# Substitutions at the interface of a nanobody and an S4 domain protein

## The covered surface

The binder covers a mostly polar surface of an RNA-binding S4 domain-containing protein from Lactobacillales. Loops form most of the site, placing an acidic patch beside a basic one, and neighbouring strands add an edge bearing methionine side chains. The binder is a nanobody (VHH) of 117 residues, and numbering runs sequentially along each chain rather than by an antibody scheme. All complexes described here are computational models, and the binding outcomes are predicted from them, not measured.

Target sequence: MFNNENEGWILKQQVILETEFMTLGQMLKETTVIGSGGQAKWYLAENTVLVDGEPENRRGRKLYPGMMIEVPDVGTFFMVKKGKVNNEAE

Starting design: QVQLQESGGGLVQPGGSLRLSCAASGFTISTRRLRWYRQAPGEEREFVAFISRSGDITNYADSVKGRFTISRDNGKNTLYLQMNSLKPEDTAVYFCVAEDENDNLSWGQGTQVTVSS

Folding the sequences together gives this model.
């Protein structure tokens, strides 16, 4: 629960969804974990990626808002829907 | 065909508790990953909680961790959300969500939870 003032790359990073979802392969490309979508199948075969704590190796896995993706040796990504709410300070 | 029906919402004072139920019909929940989402007025839908097919893995949004507990009863084909220590910020429509084998989401109609003094 508490954020330890951790000085590392263990912070959650947000991935903005413009639509209802993106695939795991698309997420890996968007976050530059892989250089192209064609690398996704190989990458997932070699690296155990967790989606909401469960191993996932399908590049077509749909990622919806609120899902958490842990990529080994890279970090944790949090899927968020592009908001329409006012984000004004007051 | 595939239907999810939430119940148990209502008006509650801050610090109170509610237990939401989600009855599934048209499919068995035993093979499905299940989630709760919520949506406050003017906000996007927000993840609340996840439970794996077996129930062995659960995950929670930081804002509810320690206060909410997701559980499933496959025998009753029902998903639950126990909400304790409720805050005004928990006011929202709560949705039961099931993930199918093609990773598509099936959504319930939602149940309103209002936390207000």
């Amino acid at each position: 629960m508490f954020n330890n003032e951790n000085e590392g790359w263990i912070l959650k990073q947000q991935v903005i969804l413009e639509t209802e979802f993106m695939t795991l392969g698309q997420m890996l490309k968007e976050t530059t974990v892989i250089g192209s979508g064609g690398q996704a199948k190989w990458y997932l075969a070699e690296n155990t990626v967790l989606v909401d704590g469960e191993p996932e190796n399908r590049r077509g896995r749909k990622l919806y808002p609120g899902m958490m993706i842990e990529v080994p040796d890279v970090g944790t990504f949090f899927m968020v829907k592009k908001g329409k709410v006012n984000n004004e300070a007051e | 065909q595939v239907q999810l029906q939430e119940s148990g919402g209502g008006l509650v004072q801050p610090g109170g508790s509610l237990r939401l139920s989600c009855a599934a019909s048209g499919f068995t929940i035993s093979t499905r990953r299940l989630r709760w989402y919520r949506q406050a007025p003017g906000e996007e839908r927000e993840f609340v909680a996840f439970i794996s097919r077996s129930g062995d893995i659960t995950n929670y949004a930081d804002s509810v961790k320690g206060r909410f507990t997701i559980s499933r009863d496959n025998g009753k084909n029902t998903l639950y959300l126990q909400m304790n220590s409720l805050k005004p910020e928990d006011t929202a429509v709560y949705f039961c969500v099931a993930e199918d084998e093609n990773d598509n989401l099936s959504w319930g109609q939602g149940t309103q939870v209002t936390v207000s003094s």

In the starting model, binder R33 and R35 of CDR1 form salt bridges with target E54 and D52, respectively, while F50 and I57 of CDR2 lie against the same acidic patch. From CDR3, E99 and D103 pair with the target's basic patch around R61, N104 hydrogen-bonds to target K62, and L105 rests on target Y64. Framework residues Y37 and F47 meet target P65 and G66, and framework E44 lies near target K81.

Each mutant carries one binder substitution, made in the best design so far and compared with it.

## The CDR3 aspartate and CDR2

D103→H is predicted to impair binding severely. The original aspartate forms salt bridges with target R58 and R61, lies against R61 and K62, and hydrogen-bonds to the backbone of K62, while its own backbone bonds to target Y64. The histidine mutant yields no reliable binding geometry, so its contacts cannot be read. A larger side chain without negative charge is probably a poor match for these arginines, and D103 stays.

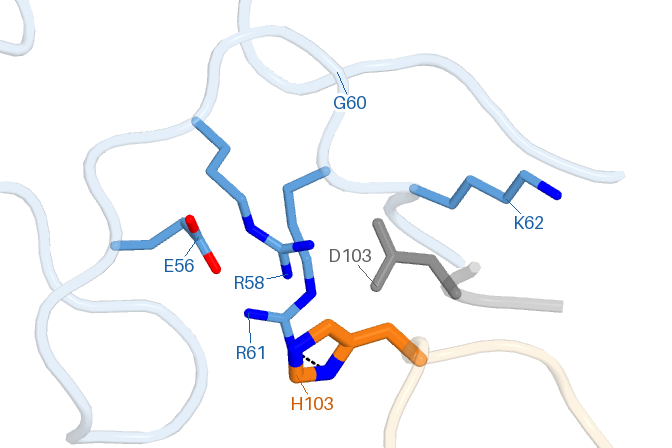
D103→H beside target E56, R58, G60, R61 and K62, with the old side chain in gray, the new one in orange and target residues in blue. Here and below, any dashes link polar atoms that lie close in one sampled model; the text counts only contacts that most of the models share.

S52→T is expected to reduce affinity. Binder S52 only grazes target E54, whereas threonine, with its extra methyl group, packs against it, and binder R33 also settles against E54. These added contacts do not explain the loss. The serine is kept.

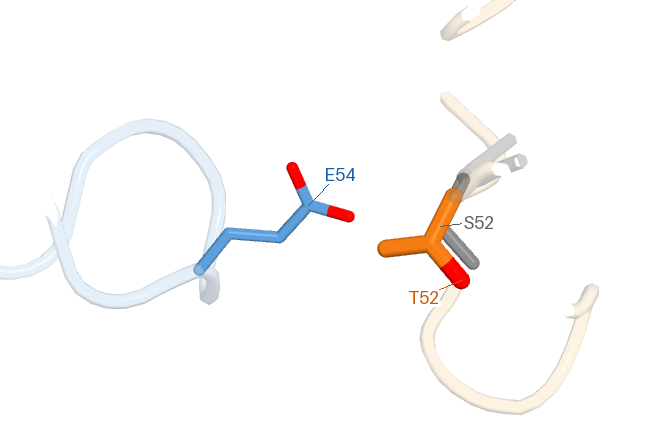
Binder substitution S52→T next to target E54.

N59→R is predicted to stabilize the complex substantially. The asparagine makes only marginal contact with target D52 and M68. Arginine forms a salt bridge with D52, donates a hydrogen bond to the backbone of target G66 and lies along M68. Its length and charge appear to suit a position where a carboxylate, a backbone carbonyl and a nonpolar side chain are all within reach. This mutant becomes the best design so far.

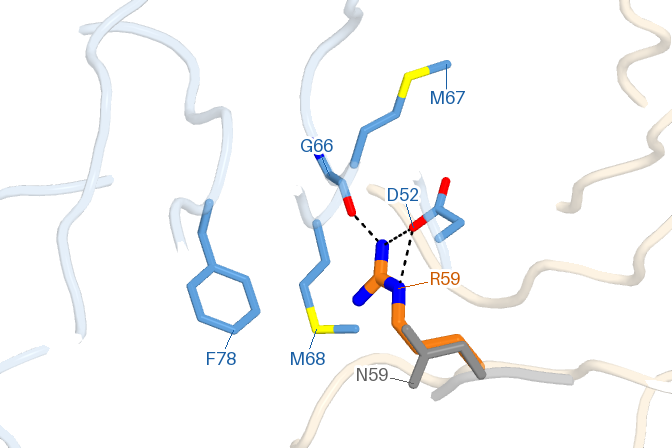
N59→R among target D52, G66, M67, M68 and F78.

## CDR3 and the residues facing target E54

With L105→W, the modelled interface improves. Leucine touches only target Y64, while the broader indole ring spans Y64 and M67. Elsewhere, binder R35 loses its contact with M67, and binder E44 gains a salt bridge with target K81. Fuller coverage of the tyrosine and methionine is a plausible source of the gain, although the new salt bridge may contribute. W105 is carried forward together with R59.

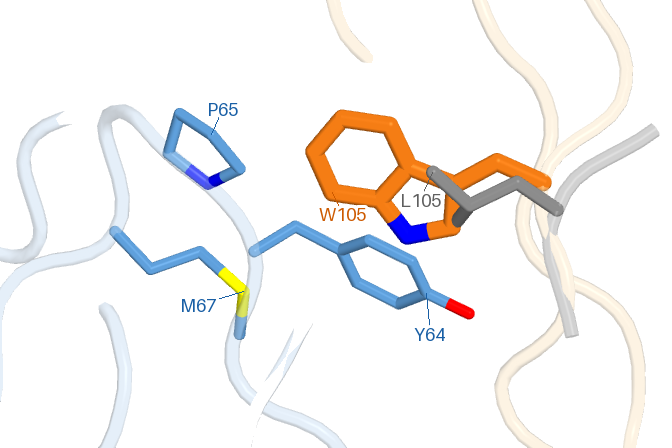
L105→W beside target Y64, P65 and M67.

R53→N leaves predicted binding essentially unchanged. Both the arginine and the asparagine make only glancing contact with target E54. A positive charge near an acidic residue seems to add little when no salt bridge forms. With no advantage to the change, R53 remains.

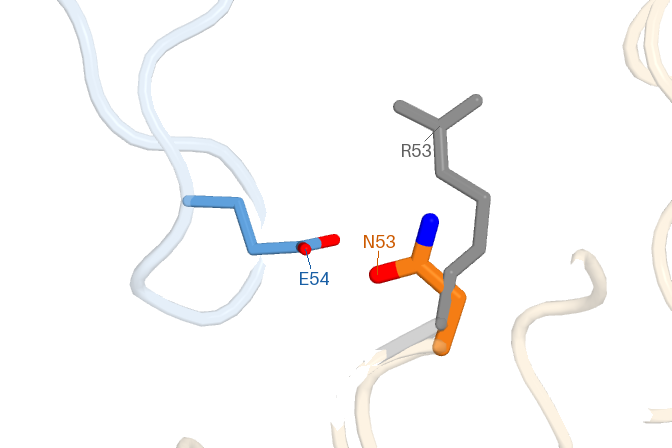
R53→N near target E54.

D103→G is predicted to destabilize the complex greatly. Glycine removes the side chain that pairs with target R58 and R61 and bonds to the K62 backbone, and the mutant cannot be placed on the target with confidence. Since both a larger residue and the smallest one fare badly here, the likely common cause is the missing carboxylate, though glycine may also loosen the loop. The aspartate is retained.

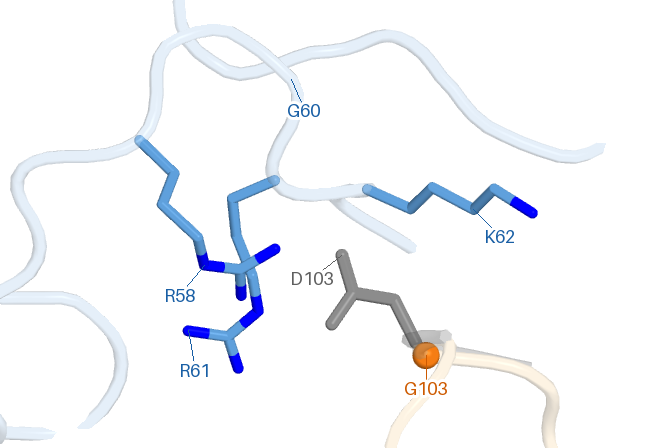
D103→G, laid onto the earlier design's pose, with target R58, G60, R61 and K62.

R33→Y is expected to reduce affinity. In the best design so far, R33 both packs against target E54 and forms a salt bridge with it, while lying close to the like charges of target R58 and R61. Tyrosine keeps the packing but has no charge. The salt bridge apparently outweighs any repulsion from the target's arginines, and the substitution is dropped.

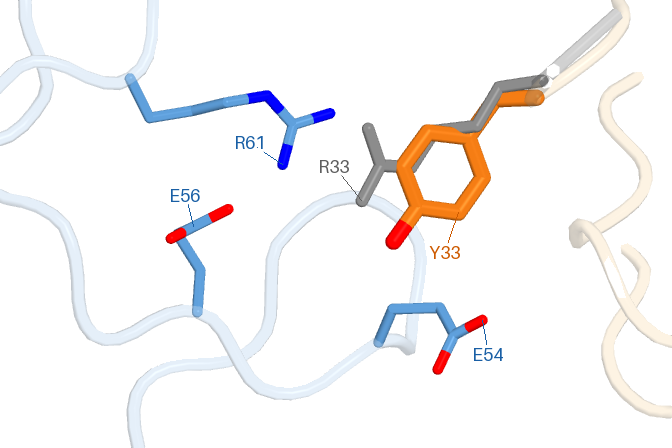
R33→Y with target E54, E56 and R61.

With W105→V, the modelled interface deteriorates. Valine still touches target Y64 but does not reach M67. Binder R35 regains its contact with M67, and the salt bridge between binder E44 and target K81 disappears, reversing the shifts that came with tryptophan. Leucine and valine thus both trail the large aromatic residue, which supports the value of spanning Y64 and M67 without separating it from the E44 effect. W105 stays.

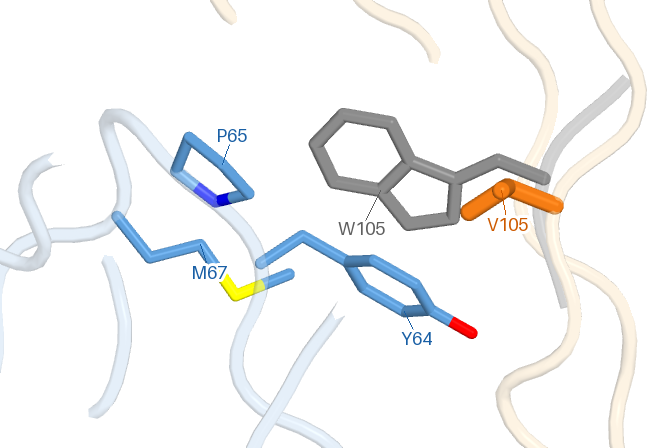
W105→V beside target Y64, P65 and M67.

## Around target D52 and R61

F50→P is predicted to impair binding markedly. Like phenylalanine, proline contacts target D52, but the surroundings shift: binder I57 loses target E54, R35 touches target M67, and R33 moves away from target R58. Proline offers much less surface than the aromatic ring and constrains the backbone, either of which could disturb the neighbouring side chains. It is not adopted.

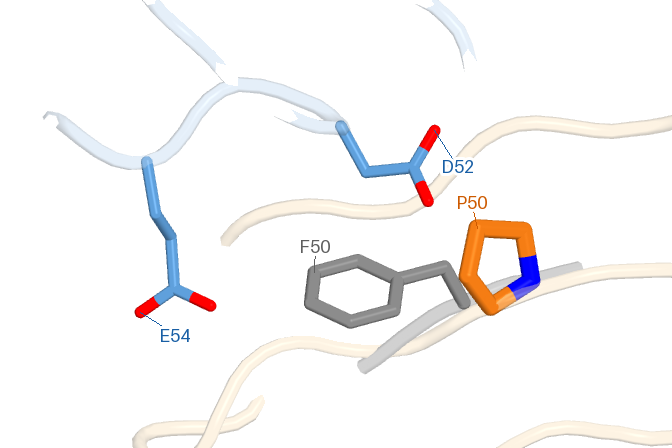
F50→P next to target D52 and E54.

R35→S is expected to reduce affinity sharply. The arginine forms a salt bridge with target D52, despite sitting near target R61, whereas serine makes no persistent contact with the target. Binder R33 picks up a salt bridge with D52 and moves away from target R58, but this rearrangement evidently does not compensate. R35 is kept.

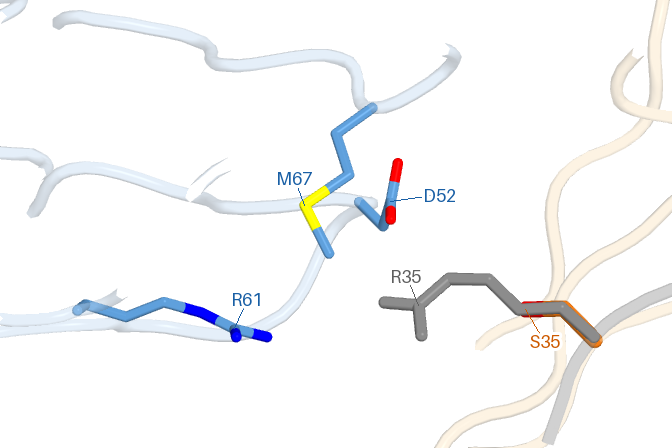
R35→S with target D52, R61 and M67.

With R35→N, the modelled interface deteriorates substantially. Asparagine is longer than serine and can donate hydrogen bonds, yet it too has no lasting contact with the target, and the salt bridge from this position to D52 is lost. Both results suggest that polarity alone is insufficient and that the position needs the reach and charge of arginine, which again stays.

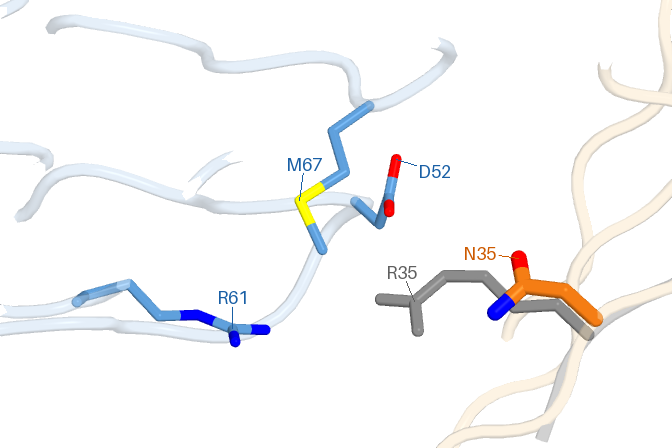
R35→N with target D52, R61 and M67.

E99→T is predicted to destabilize the complex severely. The glutamate forms a salt bridge with target R61, which the short, neutral threonine cannot reproduce, and no dependable model of the bound mutant emerges. Because R61 also lies near binder R33 and R35, E99 may help to offset a local concentration of positive charge. The glutamate is retained.

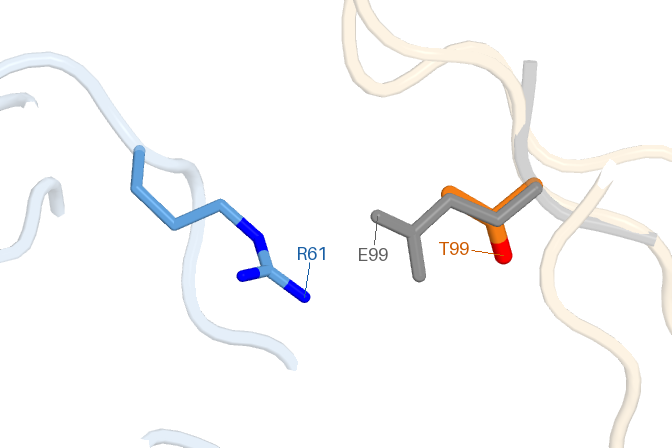
E99→T, laid onto the earlier design's pose, next to target R61.

For R33→W, the prediction is that binding is strongly impaired. Tryptophan hydrogen-bonds to target E54, but loses both the salt bridge and the packing that arginine provides. Tyrosine, which preserves the packing, carries the smaller penalty. Neither aromatic residue matches arginine, consistent with a preference for positive charge opposite E54, and R33 remains.

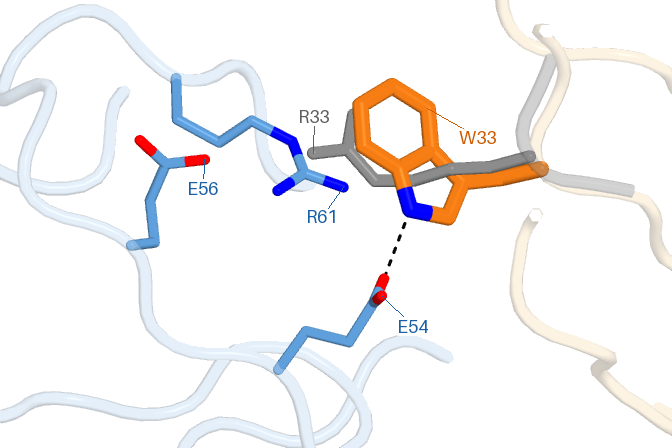
R33→W with target E54, E56 and R61.

F50→I is expected to reduce affinity by a wide margin. Isoleucine maintains the contact with target D52, the backbone of binder R53 gains a hydrogen bond to target E54, and R33 shifts away from target R58. These changes do not account for so large a loss. A branched aliphatic side chain may fill the space less well than a flat ring, and the phenylalanine stays.

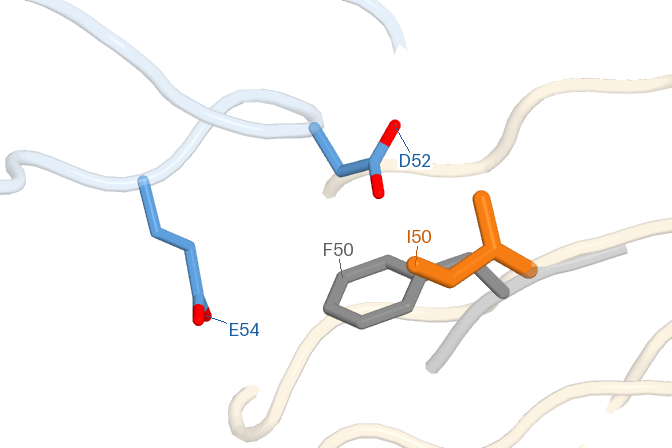
F50→I next to target D52 and E54.

F50→M is predicted to destabilize the complex considerably. Methionine also lies against target D52, and the only change elsewhere is that binder R33 again moves away from target R58. Proline, isoleucine and methionine all keep the D52 contact and all fare poorly, so nonpolar contact as such seems insufficient. The phenyl ring may hold nearby side chains in place, as the recurring shift of R33 suggests. F50 is kept.

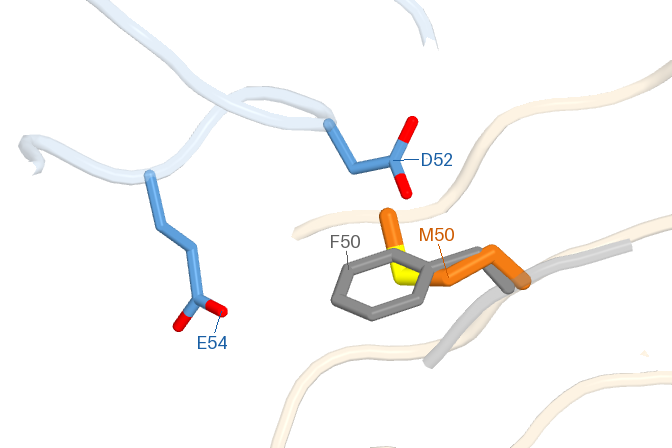
F50→M next to target D52 and E54.

R59→N, which restores the starting residue, is predicted to impair binding greatly. Asparagine hydrogen-bonds to the backbone of target D52, but gives up the salt bridge with its side chain, the bond to the G66 backbone and the packing on D52 and M68. The modelled advantage of arginine therefore holds with tryptophan at binder position 105 as well as with leucine, and R59 is retained.

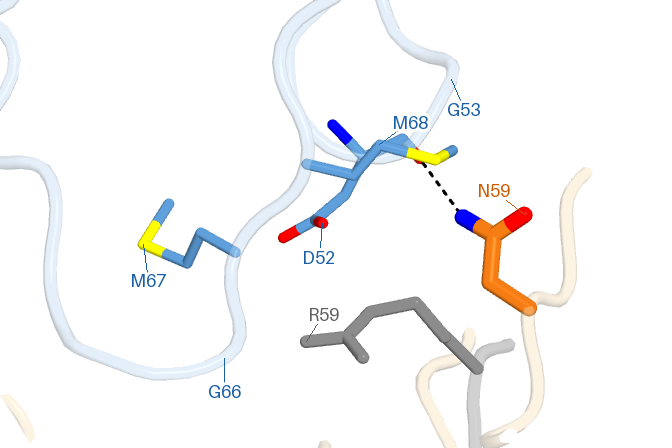
R59→N among target D52, G53, G66, M67 and M68.

## The final complex

The best design overall carries N59→R + L105→W. Its interface is modelled with confidence, and it is predicted to bind much better than the starting design.

Final design: QVQLQESGGGLVQPGGSLRLSCAASGFTISTRRLRWYRQAPGEEREFVAFISRSGDITRYADSVKGRFTISRDNGKNTLYLQMNSLKPEDTAVYFCVAEDENDNWSWGQGTQVTVSS

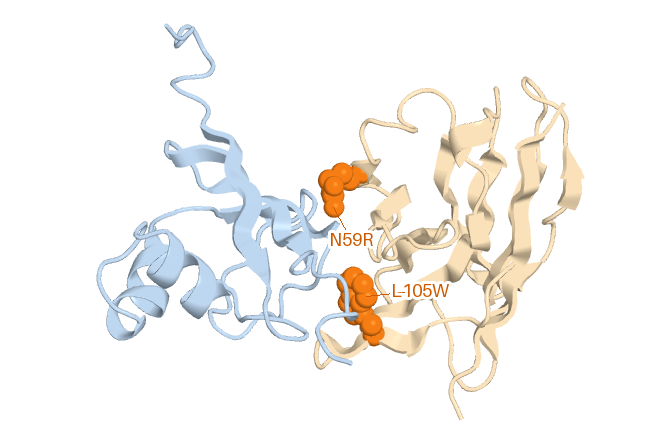
The whole final complex, with the target in pale blue, the binder in pale orange and the side chains that differ from the start as orange spheres.

## Side-chain preferences across the site

The predictions favor a binder that meets each charged patch with the opposite charge. Against the target's acidic patch, they favor arginines at binder positions 35 and 59 for D52 and at position 33 for E54. Against the basic patch, they favor binder E99 for R61 and D103 for both R58 and R61. Every tested replacement of these two acidic residues leaves the bound geometry uncertain.

Aromatic side chains are favored at two binder positions: phenylalanine at 50, against target D52, and tryptophan at 105, across target Y64 and M67. Binder position 53 accepts arginine or asparagine about equally, while position 52 does better with serine than with threonine. Binder Y37, E44, F47, I57 and N104 also contact the target, but their preferences are untested.

The models argue against trading a salt-bridging residue for a neutral one, even to relieve a nearby like charge, and against replacing either favored aromatic ring with an aliphatic side chain.